Target, bacterial phosphopantetheine adenylyltransferase: MKRAVYAGSFDPVTNGHLWMIREAVELFDELVVAVGVNPDKHCTFTVEERIEMLNAVTQGFNKLKVDVFSNQFLVNYAQSVDANYIVRGIRTASDYEYERTMRYINTDLHPDITTIFLLPPREYAEVSSTMVKGLVGPRGWETVIRQYVPDPVYRKLMAMYTLAGS

Starting nanobody (VHH): QVQLVESGGGSAQPGGSLRLSCAVSGSSIRTIYAGWFRQAPGKQRELVARILPVVGTTNYADSVKGRFTISRDNGWNTVYLQSNSLKPEDSAVYYCNVKGFYIKSFEEFDYWGQGTQVTVSS

Here is the predicted structure of the unmutated complex.
């Protein structure tokens, strides 16, 4: 039995994250999608909102759980949920250099936990929560962001910026 | 196996206070969803307060904001509801609820306490 962790801030979850989740569900027997919380970081969505959006976009997966962690190395969290695999996305050479350094540290902490790197297809290479948030505002943004986020996230963004305009 | 033991209910005067407790065994209170619900006779069960796993963010029904406080004690593995400035409309059976999943089996759980009566005299 192979259990993996896919961690991120998911603020909000995007189609790039969803691609990673779909791939990980197919590669492993069980997947924990873990919202990482940094108390020193301001996020656009509350932890509860981020969990709600994740639950909405993952309803069709029977071998997937959404969880939360804070104040620990990801490999320590992965051990705490009996996961032997961590899944990460790599889009750039600098991602690779960072992840290689983290691999050495992770091996020192938990040698039995393996990190799996996936390269998203080109259409998701530029998709991030920061990019999505940066697109909101200019006339026509509603049509543009629809291609980058799943429908529950799109509805949340529409509701947020409609209420803010009232 | 997760089990809940509720306590702290009883009678109070208007403006009084009660502290409800929900002792949890079989899972860590830090890593699960926990909350309090209440049900008055003839009414539907409603959320009173909830505390999120790990970070401990809290959420309250509008009817209790500023009067009730949910908290947890990781050492005693217990969830508390401090109920201040009690009103007759707060009279209900209060239920502890916990949700999470068992790490070994990867199965979800959603358990309810047996209920504890809170009665605020009019």
């Amino acid at each position: 039995m192979k259990r993996a962790v896919y961690a991120g801030s998911f603020d909000p979850v995007t189609n790039g994250h969803l691609w990673m989740i779909r791939e990980a569900v197919e590669l492993f027997d069980e997947l924990v999608v873990a919202v990482g919380v940094n108390p020193d970081k301001h996020c656009t969505f509350t932890v509860e909102e981020r969990i709600e959006m994740l639950n909405a976009v993952t309803q069709g997966f029977n071998k997937l759980k959404v969880d939360v962690f804070s104040n620990q190395f990801l490999v320590n969290y992965a051990q705490s949920v009996d996961a032997n695999y961590i899944v990460r996305g790599i889009r750039t050479a600098s991602d690779y250099e960072y992840e290689r350094t983290m691999r050495y540290i992770n091996t020192d902490l938990h040698p039995d936990i393996t990190t799996i790197f996936l390269l998203p297809p080109r259409e998701y290479a530029e998709v991030s929560s920061t990019m999505v948030k940066g697109l909101v505002g200019p006339r026509g943004w509603e049509t543009v962001i629809r291609q980058y986020v799943p429908d529950p996230v799109y509805r949340k963004l529409m509701a947020m910026y409609t209420l803010a305009g009232s | 196996q997760v089990q809940l033991v509720e306590s702290g209910g009883g009678s109070a005067q208007p403006g009084g206070s009660l502290r409800l407790s929900c002792a949890v065994s079989g899972s860590s209170i830090r890593t699960i969803y926990a909350g309090w619900f209440r049900q008055a006779p003839g009414k539907q069960r409603e959320l009173v307060a909830r505390i999120l796993p790990v970070v401990g963010t809290t959420n309250y029904a509008d009817s209790v904001k500023g009067r009730f406080t949910i908290s947890r004690d990781n050492g005693w593995n217990t969830v508390y509801l401090q109920s201040n400035s009690l009103k007759p409309e707060d009279s209900a059976v209060y239920y502890c609820n916990v949700k999470g999943f068992y790490i070994k089996s990867f199965e979800e759980f959603d358990y309810w306490g047996q209920g504890t009566q809170v009665t605020v005299s009019s």

The site centered on the target's strands, around R3, E30 to V32 and L64 to F69, bordered by loops and by helices carrying V47, E48 and V81. It mixed charged side chains with small nonpolar patches. The nanobody's CDR2 started out near target V37, E48 and V68, and its CDR3 near R3, K65 and D82. Numbering runs sequentially along each chain, with no antibody scheme. All structures and binding changes here came from a computational model judging predicted interfaces, and none was measured.

The first trial was E108P in CDR3, where the glutamate lay against target K65 and formed a salt bridge with it. Edited this way, the binder was predicted to bind far less strongly. The model could not place the variant reliably. Proline removes the charge and also constrains the backbone, so it may have distorted the loop.

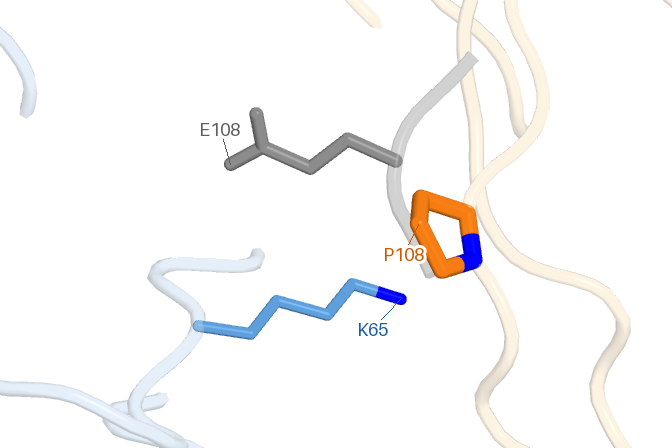
E108P beside target K65, with the old side chain gray, the new one orange and target residues blue. In every panel, a dashed line is a polar contact in that particular model; the text follows the consensus of the predictions, so the two can differ.

R30S shortened a CDR1 arginine that had no consistent contact with the target. As a variant of the current lead, still the starting design, it was a weaker predicted binder. Its position on the target was uncertain, and the starting contacts did not explain the loss.

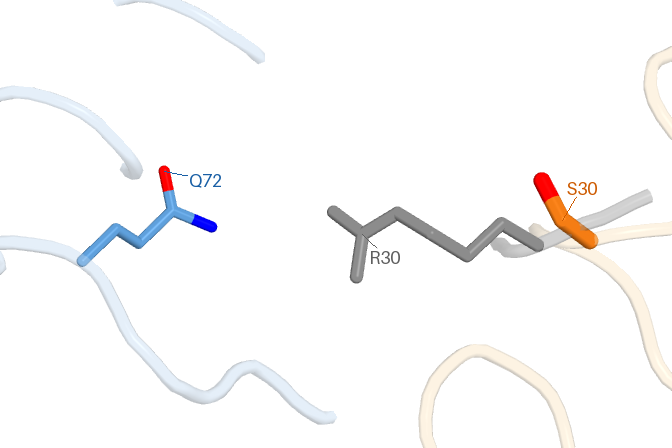
R30S, shown with target Q72.

Y33F took the hydroxyl off a CDR1 tyrosine that only grazed target I51. Here was the deal with this variant: it bound far worse in the model. No dependable complex emerged. The hydroxyl might have helped organize the binder's own loops, but that was a guess.

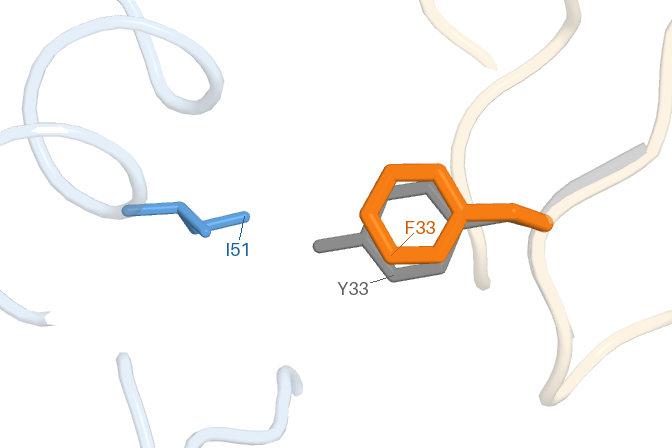
Y33F overlaid on the earlier design's pose, with target I51.

V55Y put a large aromatic in CDR2, where the valine rested against target V37. Basically, it pushed predicted binding sharply downward. The binding arrangement was left unresolved, perhaps because a tyrosine ring could not fit a space that suited compact valine.

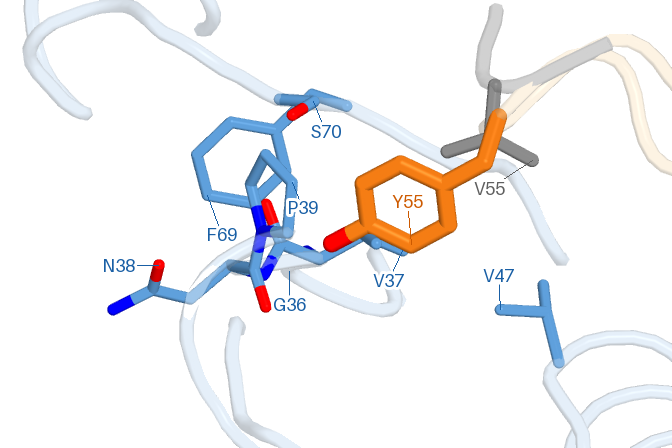
V55Y overlaid on the earlier pose, with target G36, V37, N38, P39, V47, F69 and S70.

Next came I103F in CDR3. The isoleucine touched target V81 and D82 and made a backbone hydrogen bond to R3. The computed verdict was a large loss. With no trustworthy placement to inspect, one possibility was that the rigid, nonpolar ring sat poorly in this partly charged corner.

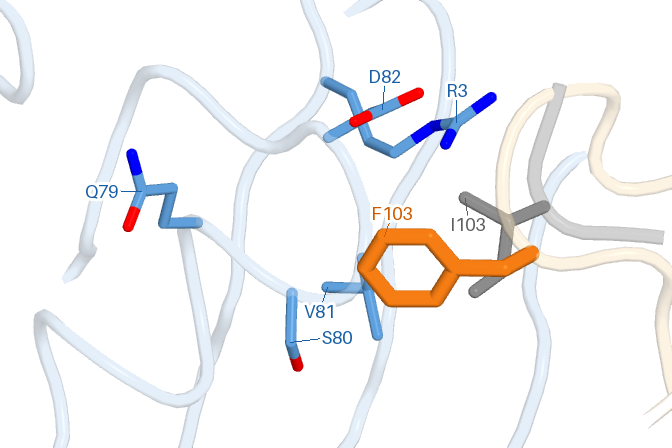
I103F overlaid on the earlier pose, with target R3, Q79, S80, V81 and D82.

T31N+R50Y changed a CDR1 threonine with no lasting target contact and a CDR2 arginine that formed a salt bridge with target E48. Under this pair, predicted affinity went down steeply. The model did not settle on a complex. Losing the charge opposite E48 was a plausible cause, though neither swap was tried alone.

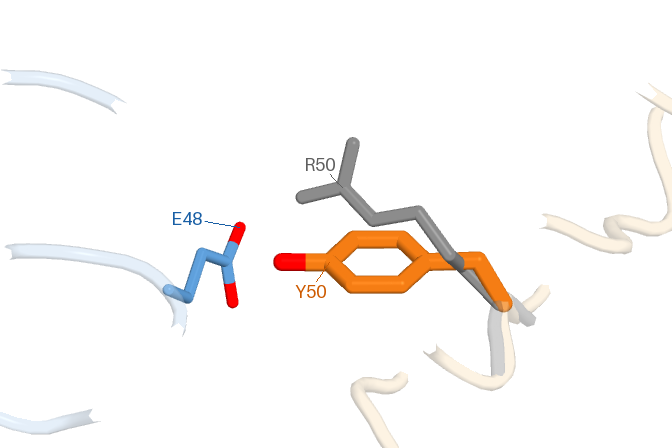
R50Y overlaid on the earlier pose, with target E48.

F101A+F106Y altered two CDR3 rings. F101 lay against target K65 and D67, while F106 nestled among R3, E30, V32, K63, L64 and K65. With these swaps, the binder was expected to bind much less strongly. It had no well-defined docking. Alanine gave up most of a packing surface, and tyrosine added a hydroxyl to an apparently snug site, so either or both could have been responsible.

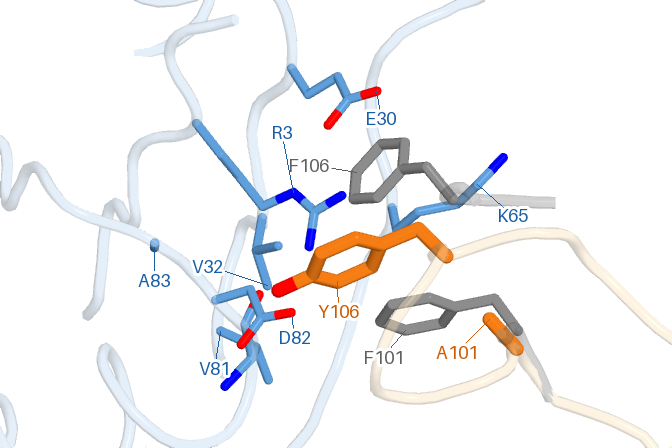
F101A+F106Y overlaid on the earlier pose, with target R3, E30, V32, K65, V81, D82 and A83.

F101W+I103R enlarged the ring next to target K65 and D67, and put a positive charge in place of the isoleucine touching R3, V81 and D82. This variant was a stronger predicted binder and became the current lead. W101 contacted target V32, K65 and V81. R103 kept the backbone hydrogen bond to R3 and the V81 contact, and added a salt bridge with D67. Binder K104 and F106 gained backbone hydrogen bonds to target R3 and K65, respectively, while binder L52 lost touch with V47. The broader ring probably covered more nonpolar surface and the arginine probably suited the nearby acids, but the credit belonged to the pair.

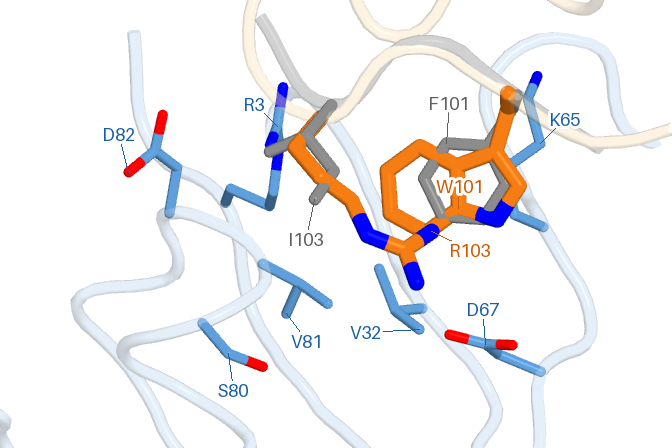
F101W+I103R with target R3, V32, K65, D67, S80, V81 and D82.

On that background, V54A trimmed a CDR2 valine touching target V68 and F69. The upshot was better modelled binding, and the swap was carried forward. A54 touched only V68, but binder R30 now formed a salt bridge with target D67, hydrogen-bonded to the V68 backbone and contacted V81. Binder R103 gave up its own bridge to D67, and K104 lost its backbone bond to R3. The smaller side chain may have let the loops settle so that CDR1 could reach the strand.

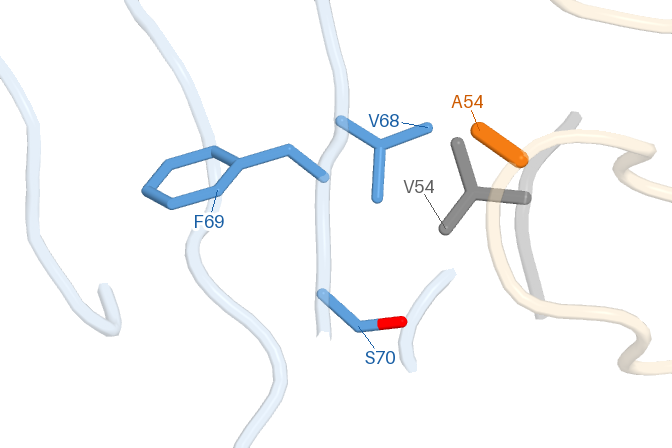
V54A with target V68, F69 and S70.

P53L replaced the neighboring CDR2 proline, which made no persistent target contact. It pushed predicted binding upward and joined the current lead. L53 did not engage the target steadily either. Binder R30 traded contact with target V81 for packing against D67, binder L52 traded E48 for V68, and binder N59 lost its hydrogen bond to E48. The benefit was presumably indirect, perhaps from freeing the loop backbone, since this mix of gains and losses did not clearly explain it.

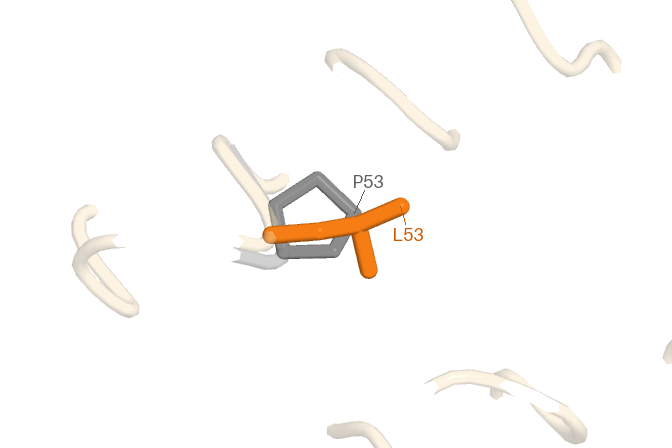
P53L, with no target residue near enough to draw.

K104Y exchanged a CDR3 lysine that by then only brushed target R3. The verdict was a predicted loss. Tyrosine made similarly slight contact with R3, so the contacts offered no clear reason. The lysine had paired with target D82 in the starting design, and its charge may still have helped at a distance.

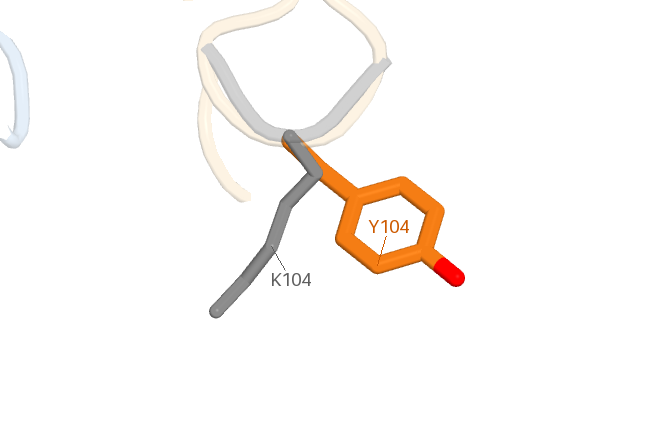
K104Y, with no target residue within drawing range.

R30V revisited the CDR1 arginine, which now lay against target D67 and Y77, bridged to D67 and hydrogen-bonded to the V68 backbone. Under this swap, computed affinity went down. Valine just skimmed D67 and V81. Like serine earlier, it lacked arginine's reach and charge, and here the missing polar contacts offered a likely explanation.

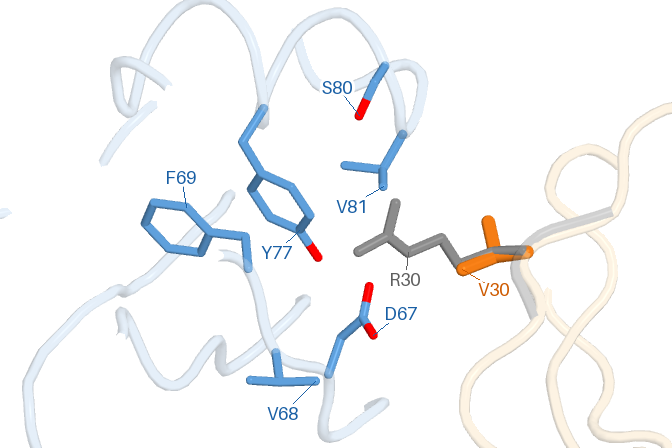
R30V with target D67, V68, F69, Y77, S80 and V81.

W101D put a small acid in place of the CDR3 tryptophan covering target V32, K65, D67 and V81. So edited, the binder was predicted to bind far more weakly. The model found no convincing way to seat it. Aspartate probably both sacrificed packing and faced repulsion from D67, which fit the earlier result for the pair containing F101A.

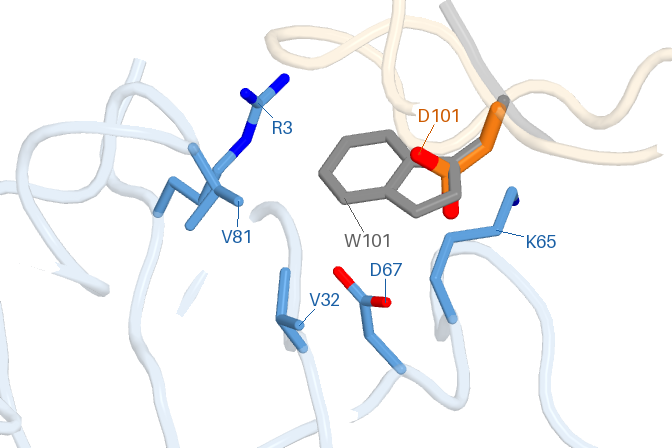
W101D overlaid on the earlier pose, with target R3, V32, K65, D67 and V81.

L52Q introduced a polar amide where the CDR2 leucine sat among target V47, I51 and V68. Compared with the current lead, it was a weaker binder in the model. Q52 retained only V68, and binder R30 and I32 lost their packing against D67. A new hydrogen bond from binder Y33 to target E48 and added packing of R103 against D82 apparently could not make up for that. This nonpolar patch seemed to prefer a nonpolar partner.

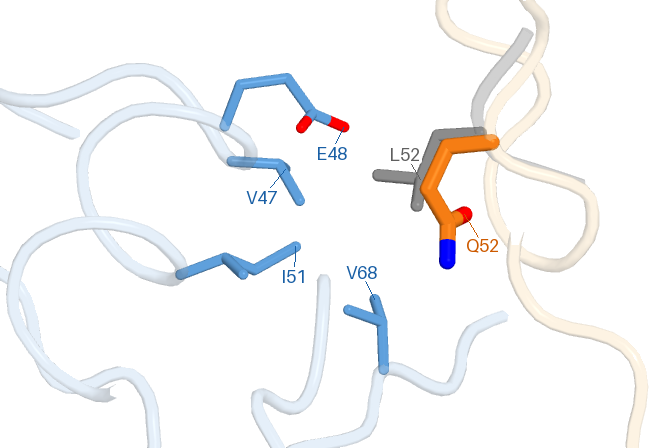
L52Q with target V47, E48, I51 and V68.

E108L changed the CDR3 glutamate, which still leaned on target K65 but no longer formed a salt bridge. The deal here was that predicted binding stayed about the same, and the current lead kept its glutamate. Leucine also rested against K65, suggesting that the charge was dispensable at this stage. Proline's earlier cost may therefore have come from its backbone constraint, although the backgrounds differed.

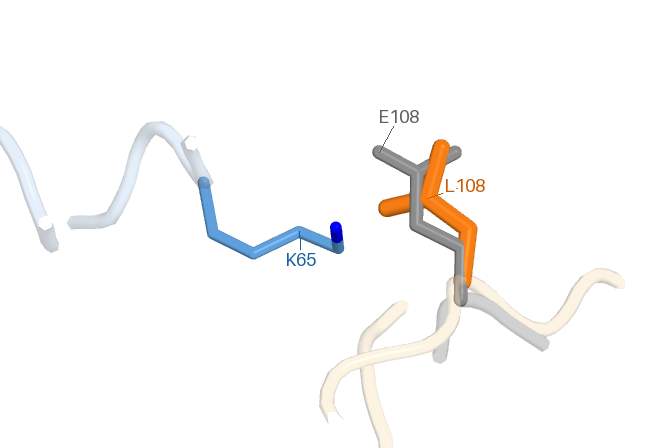
E108L beside target K65.

The best design overall carried P53L+V54A+F101W+I103R. It had a confidently modelled interface and was predicted to bind far better than the start.

Its sequence: QVQLVESGGGSAQPGGSLRLSCAVSGSSIRTIYAGWFRQAPGKQRELVARILLAVGTTNYADSVKGRFTISRDNGWNTVYLQSNSLKPEDSAVYYCNVKGWYRKSFEEFDYWGQGTQVTVSS

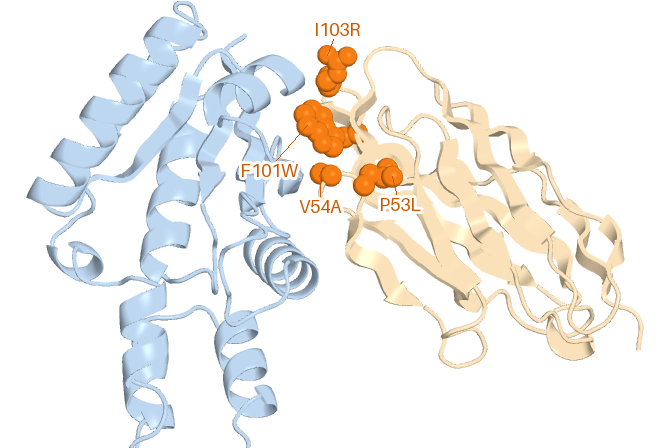
The whole final complex, with the target pale blue, the binder pale orange and side chains that differ from the start as orange spheres.

For this target, the predictions favored aromatic packing over the strands, flanked by arginines facing the acids. In CDR3, that meant a large ring at binder 101 over target V32, K65, D67 and V81, with F106 retained between target R3, E30, V32 and the K63 to K65 stretch. Binder R30 paired with target D67, and binder R103, which arrived together with W101, ended up paired with D82. In CDR2, they favored a hydrophobic residue at 52 for target V47, I51 and V68, leucine over proline at 53, a small residue at 54 beside V68, and compact valine at 55 beside V37. Binder 108 accepted either glutamate or leucine against target K65.

The predictions argued against shortening binder R30, making 52 polar, placing an acid at 101 or proline at 108, and introducing tyrosine at 55 or 104 or phenylalanine at 103. They also favored keeping binder Y33 despite its slight contact, while the case for keeping R50 and F106 rested on their modelled contacts and on paired swaps alone.